Mutating a minibinder against a Fis family transcriptional regulator

The target, a Fis family transcriptional regulator from Bdellovibrionota, or possibly one domain of it: MMHKNNRVDFVGFTPDAEQKWLVEAEITKLLDRAPGQSSLSAVICSEAEGFSAKIQISSFSNNFEAYSTSIDLYGVMNKIDTELGNQFAAWKRERFRPQVS

The starting binder, 83 residues long: SARRKLREALEEALRKGDIESALRALKALKKYKEEIEKPNSRLYYIAMQVVFFVVKAAIDGEGSKSARKNISKLRELVRKRFN

Folding the sequences together gives this model.
Amino acid sequence: MMHKNNRVDFVGFTPDAEQKWLVEAEITKLLDRAPGQSSLSAVICSEAEGFSAKIQISSFSNNFEAYSTSIDLYGVMNKIDTELGNQFAAWKRERFRPQVS
Amino acid sequence: SARRKLREALEEALRKGDIESALRALKALKKYKEEIEKPNSRLYYIAMQVVFFVVKAAIDGEGSKSARKNISKLRELVRKRFN
């Protein structure tokens, strides 16, 4: 394997190849955008009417986390991507914030 | 249609592999979202990943093994799922 996956747990179902791919592709994207040397933990759960997921990204200086639910796993990942994207943007703004007097 | 224009933009981005075509695909995605009351979550996801991985591959050059693997999968998905 060219690289090791981060910690990803599927609970209540066995993912098929497409489900594995879409989760792994999103994790690749998130880690590329996160601070350097971040670690990632993802828990994806089957629910009565869809899926839920929690993704946590830990770095030396910051922690980021998102939770979502949707009727399909693509929707879950879309929502997590948006939420973590907002948190990454806020983190970048914090690095350049003028000093408040 | 907005969906057809989106598919064409995604295919162009995947073929050309440059930042400009990826940005055109992002613009087409925004129009798709504006024109569709309930965007298909699979199509939205695929489109966003095309934009990301094409840009990543363009920036990283030939050494981006992860981006090339995902671009290959995305070509398959665009062909199969945007019909």

The site was mostly helical. The target offered hydrophobic surface at W21, L22, A25, Y74 and M77, among polar and charged residues including E18, E26, T28, K29, D32 and N78. The binder's helix 3 covered most of this, while its helix 4 gathered around target W21. All structures here were computed, and every effect on binding was judged from a prediction model's assessment of the interface rather than measured. Each round mutated the baseline, meaning the best binder so far.

Round 1 made F53L in helix 3, where the phenylalanine had rested on target T28. The modelled interaction became much weaker, and the binder could not be placed reliably. Leucine probably could not replace the ring's broad, flat surface.

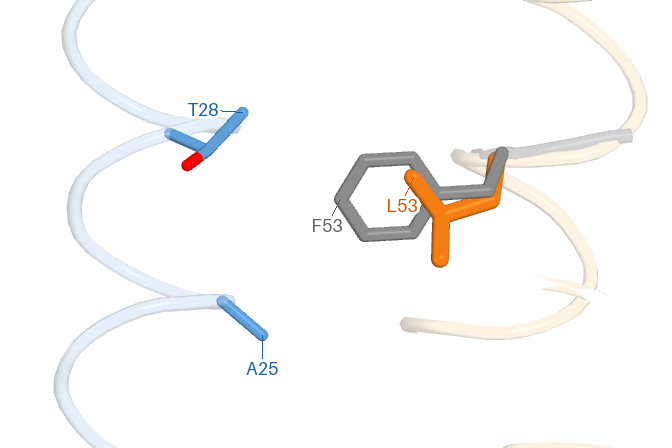
F53L overlaid on the earlier pose near target A25 and T28, with the old side chain gray, the new one orange and target residues blue. Each close-up shows one of several predicted models, with close polar atoms joined by dashes; some don't hold up in repeat predictions, and the text doesn't count them.

Round 2 combined R42A, N70R and L74I. In helix 3, R42 had formed a salt bridge with target E18 and touched target Y74; in helix 4, N70 had hydrogen-bonded to target W21 and L74 had packed against it. The result was a much weaker modelled interaction with no dependable pose. Disturbing the fit around the tryptophan was one possible cause.

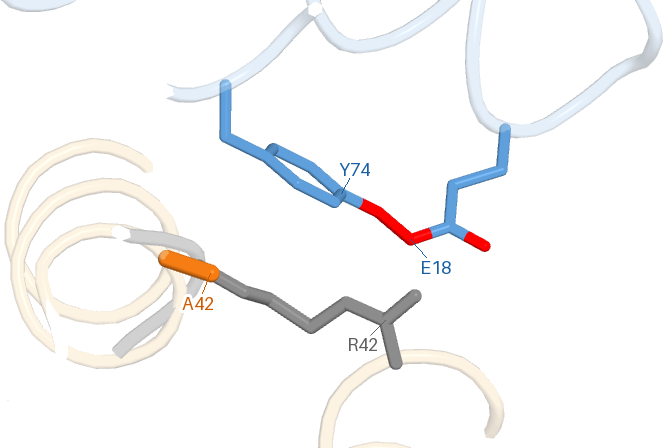
R42A beside target E18 and Y74.

Round 3 introduced Y44V, Y45R, F52V and K69Q. Y45 had lain among target W21, L22, E26, Y74, M77 and N78, Y44 against target N78, and F52 against target K29 and D32; K69 had no regular partner. The modelled interaction weakened sharply, leaving the docking uncertain. Putting a charge into the largely hydrophobic seat of Y45 was a plausible cause, though not isolated.

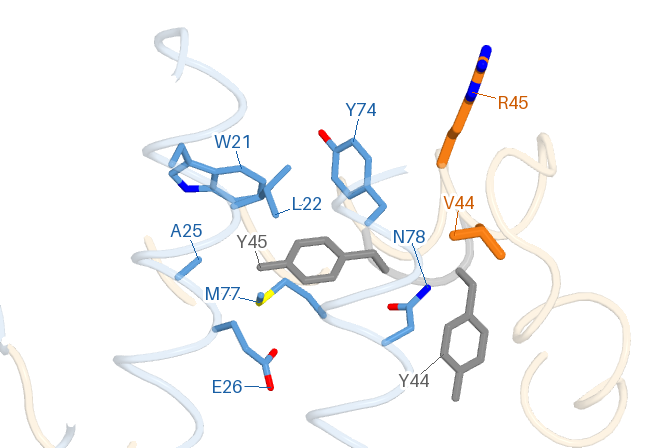
Y45R and Y44V overlaid on the earlier pose near target W21, L22, Y74, M77 and N78.

Round 4 tested R42A alone, removing the arginine that met target E18 and Y74. The modelled interaction grew stronger, and this became the baseline. Alanine still touched target Y74, and binder L77 now reached target E18. The salt bridge seemed dispensable, although the contacts did not clearly explain the gain. Round 2's loss now pointed to N70R, L74I or both.

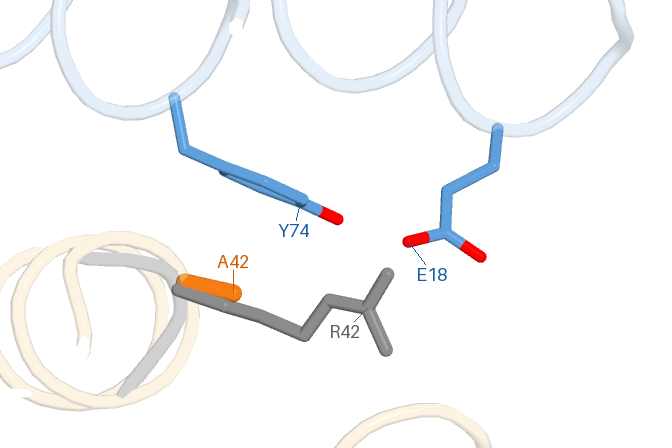
R42A with target E18 and Y74.

Round 5 made K27D, S41N, A58S and S72E. Only S41 had consistently met the target, touching its Y74 and bonding through the backbone to its N78. The modelled interaction was far weaker, and no trustworthy pose emerged. Asparagine may have crowded that spot, or the other mutations may have unsettled the binder's helices.

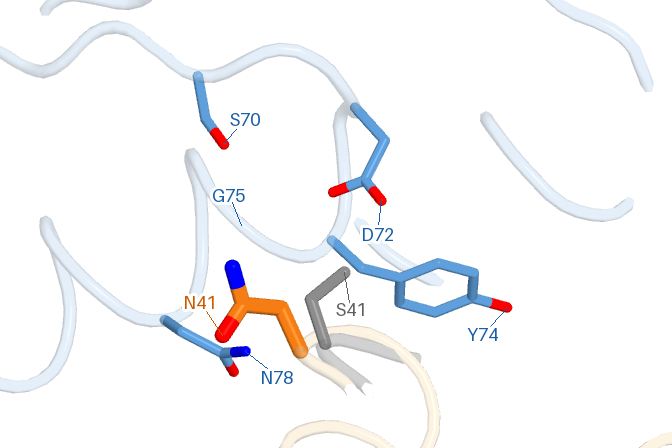
S41N overlaid on the earlier pose near target D72, Y74, G75 and N78.

Round 6 brought together Y45F, F52H and R81Y. Besides packing, Y45 had hydrogen-bonded to the backbone of target L22 and E26. F52 had lain on target K29 and D32, and R81 in helix 4 had paired with target E18. A stronger modelled interaction carried all three forward. F45 kept the packing without the hydroxyl's bonds, H52 added a hydrogen bond to target D32, and Y81 both touched and hydrogen-bonded to target E18. Each plausibly suited its surroundings, but none could be credited alone.

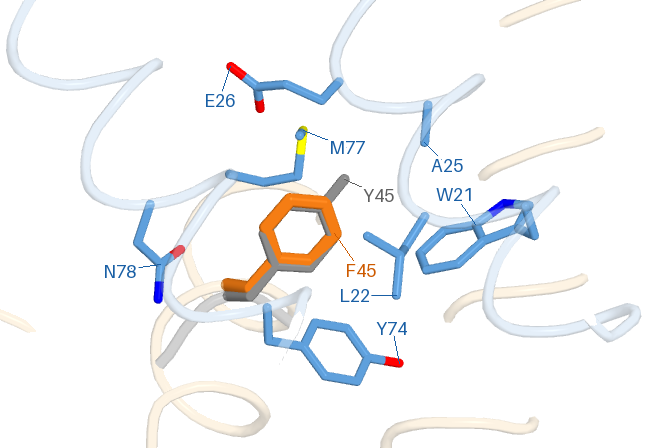
Y45F among target W21, L22, E26, Y74, M77 and N78.

Round 7 applied A42R to the alanine touching target Y74. The modelled interaction held about level, so alanine stayed. Arginine regained its salt bridge to target E18 while binder K80 lost one, suggesting a mere exchange of partners.

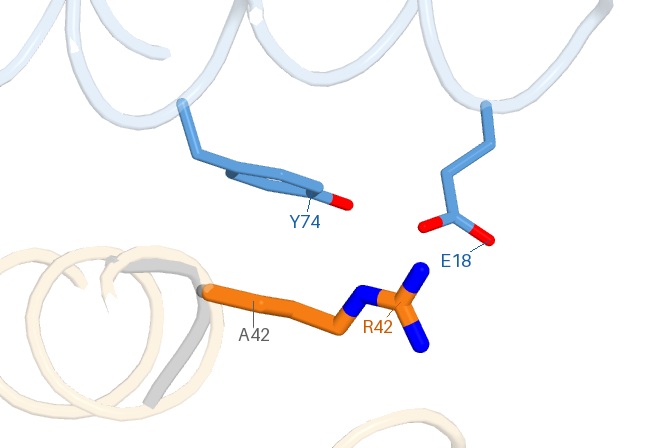
A42R beside target E18 and Y74.

Round 8 tried E20P, A42L, H52F and S72A. A42 had touched target Y74 and H52 had bonded to target D32; the others lacked steady contacts. Little changed in the strength of the modelled interaction, and the baseline stood. L42 and F52 kept the packing, but the bond to target D32 went, and F45 and N70 lost contact with target W21. New contacts from S41 to target D72 and from L77 to target E18 and L22 may have compensated.

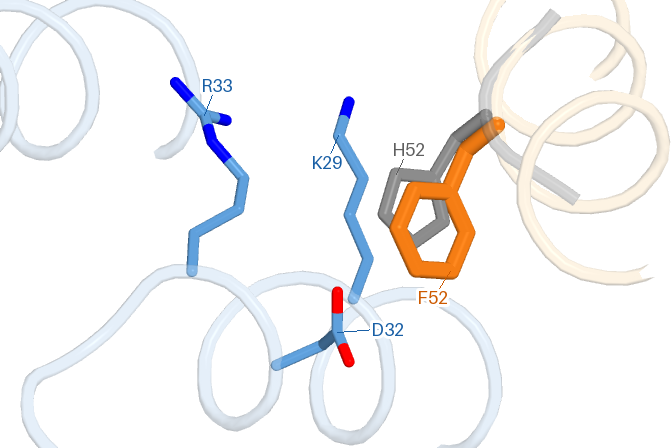
H52F near target K29, D32 and R33.

Round 9 made K31R in helix 2, away from the interface. The modelled interaction was essentially unchanged, and lysine was kept. Arginine likewise found no target partner, consistent with a conservative swap at a remote position.

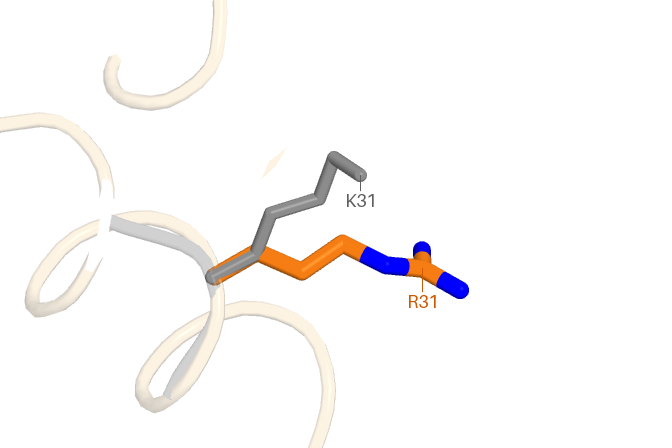
K31R, with no target residue near enough to draw.

Round 10 combined L26K, A42R, Y44I and F53Y. A42 had touched target Y74, Y44 target N78, and F53 target A25 and T28, while L26 in helix 2 had no lasting contact. The modelled interaction strengthened, and all four entered the baseline. Y53 stayed on target T28 and hydrogen-bonded to the backbone of target A25 and K29. I44 still met target N78, binder M48 gained target N78 and D81, and R42 replaced K80 at target E18. The tyrosine hydroxyl and the added methionine packing were plausible contributors, though their effects were not separated.

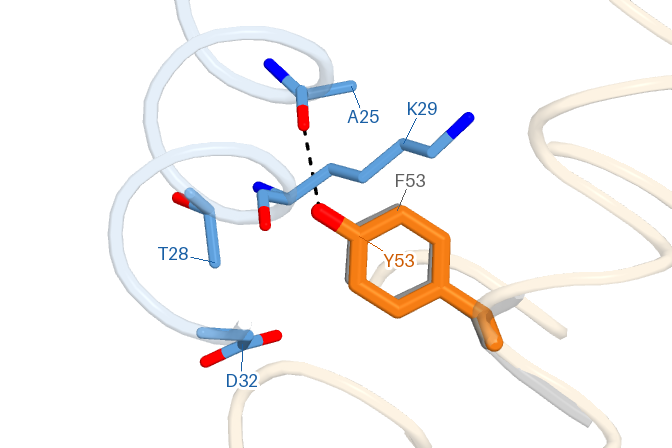
F53Y beside target A25, T28, K29 and D32.

Round 11 made Q49N, shortening the helix 3 side chain that hydrogen-bonded to target E26. This weakened the modelled interaction. Asparagine only grazed target A25 and K29, so glutamine's extra carbon probably supplied the reach that the bond required.

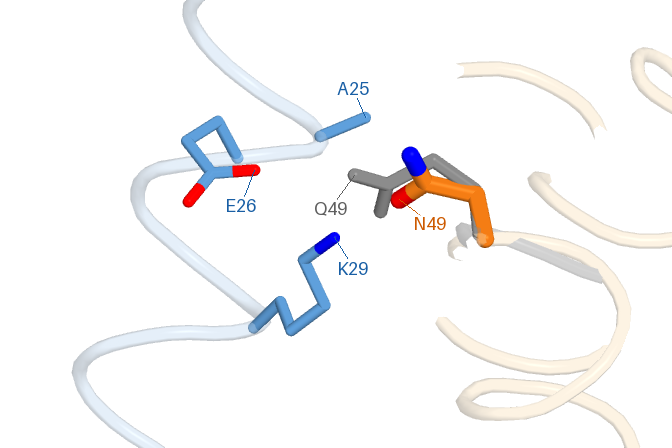
Q49N near target A25, E26 and K29.

Round 12 tested H52R, where histidine had packed on target K29 and bonded to target D32. The modelled interaction came out much weaker. Arginine formed a salt bridge with target D32 and bonded to target T28 and the A25 backbone, but I44 and M48 lost target N78, and Q49 lost target E26. The long side chain apparently won its contacts by shifting helix 3 away from others.

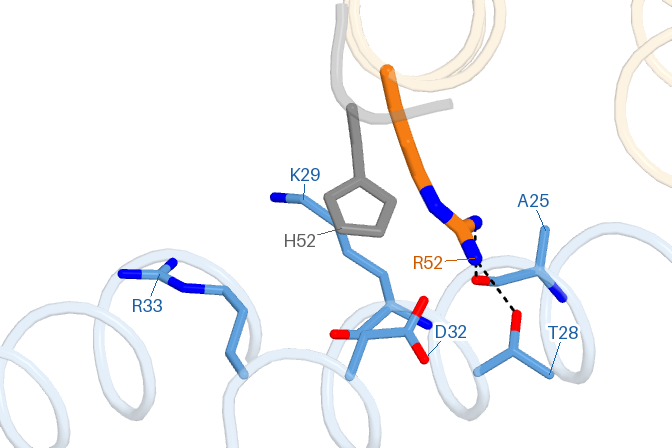
H52R among target A25, T28, K29, D32 and R33.

Round 13 introduced I44V, F45W and K73G. I44 had touched target N78, F45 had filled the hydrophobic seat, and K73 had lain against target W21. Together they greatly weakened the modelled interaction. W45 bonded to target E26 but lost target M77, V44 and G73 scarcely reached their partners, and the R42 salt bridge and N70 hydrogen bond disappeared. Tryptophan may have been too bulky, and glycine may have loosened helix 4.

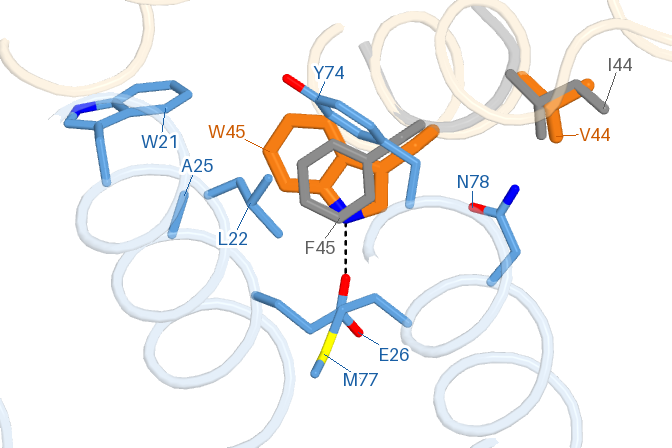
F45W and I44V near target W21, L22, E26, Y74, M77 and N78.

Round 14 isolated I44V, trimming the side chain on target N78. The modelled interaction stayed about as strong, and isoleucine remained. Valine hardly reached that asparagine, implying that this contact mattered little and that round 13's loss came mainly from F45W, K73G or both.

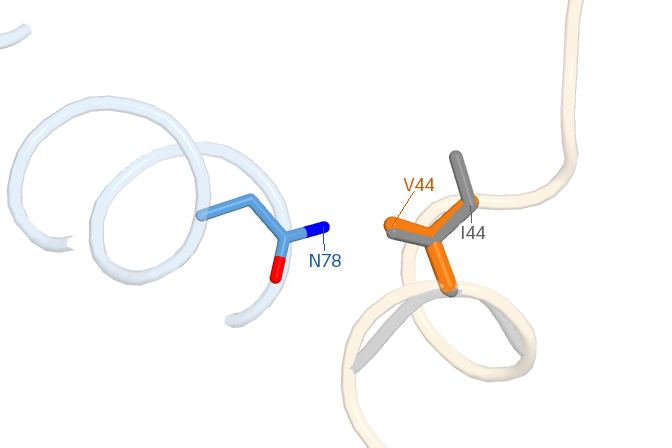
I44V beside target N78.

Round 15 exchanged three rings through F45Y, H52Y and Y53F. F45 had occupied the hydrophobic seat, H52 had bonded to target D32, and Y53 to the target backbone. A far weaker modelled interaction followed. Y45 bonded to target E26 but left target W21, Y52 kept only target K29, and F53 merely brushed target A25 and T28. S41 also lost its contacts. Since Y45 and F53 had served in earlier baselines, H52Y was suspect, though undoing earlier gains could also have contributed.

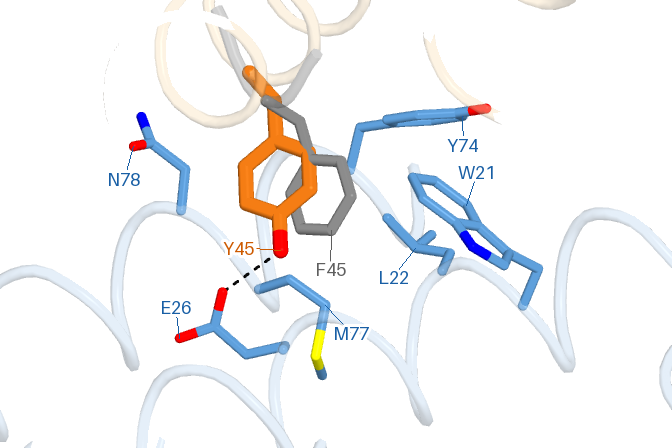
F45Y among target W21, L22, E26, Y74, M77 and N78.

Round 16 made K69M at a helix 4 position without a steady target partner. The modelled interaction was neither clearly stronger nor weaker, and the mutation was dropped. Methionine formed no lasting contact either, which probably explained the indifference.

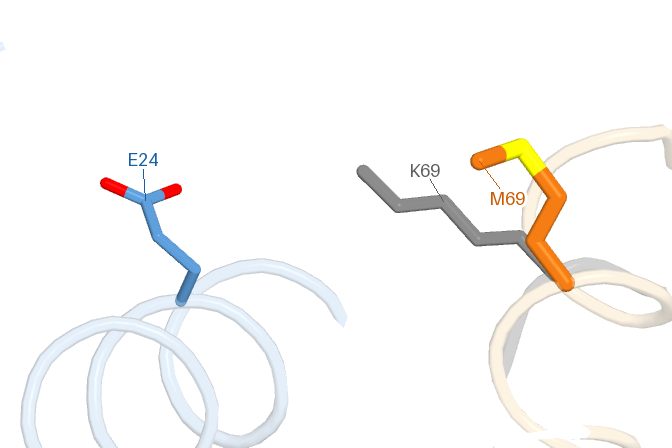
K69M near target E24.

Round 17 combined Q49Y, H52K, N70A and N83Q. Q49, H52 and N70 had hydrogen-bonded to target E26, D32 and W21 respectively, while the terminal N83 had no regular contact. The modelled interaction weakened greatly, with no reliable placement of the binder. Replacing three hydrogen-bonding residues at once was the likely cause.

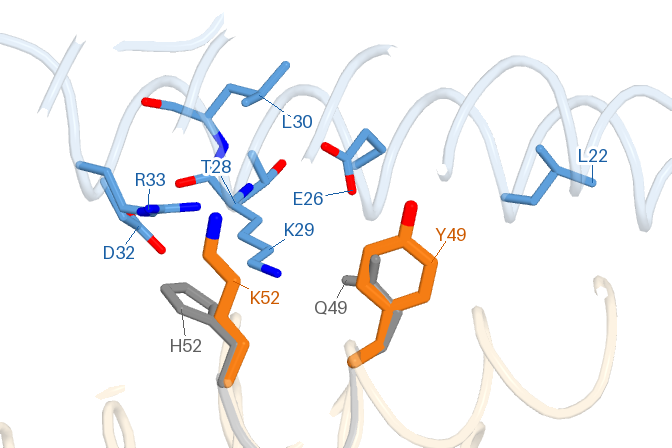
Q49Y and H52K overlaid on the earlier pose near target E26, K29, D32 and R33.

The best design came from round 10. It carried L26K, Y44I, Y45F, F52H, F53Y and R81Y, with a confidently predicted interface and a much stronger modelled interaction than the start.

Its sequence: SARRKLREALEEALRKGDIESALRAKKALKKYKEEIEKPNSRLIFIAMQVVHYVVKAAIDGEGSKSARKNISKLRELVRKYFN

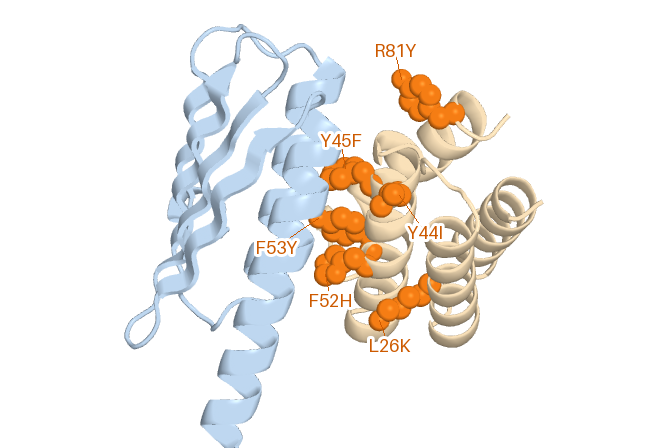
The whole final complex, with the target pale blue, the binder pale orange and side chains that differ from the start as orange spheres.

The predictions favored a helix 3 with phenylalanine at 45 in the target's hydrophobic seat, glutamine at 49 reaching target E26, histidine at 52 beside target D32, and tyrosine at 53 bonding to the target backbone. Phenylalanine also served at 52 in some backgrounds. S41, M48 and the salt bridge from K56 to target D32 completed that face. On helix 4, the favored design kept N70, K73, L74 and L77 around target W21, with Y81 on target E18. Binder positions 42 and 44 were tolerant, and single swaps at 31 and 69 made little difference.

The predictions disfavored leucine at 53, a shorter amide at 49 and arginine at 52, each tested alone. With less certainty, because the mutations came in groups, they also disfavored arginine or tryptophan at 45 and changes around target W21. An added salt bridge did not by itself strengthen the modelled interaction; side chains sized to preserve the contacts along both helices appeared to matter more.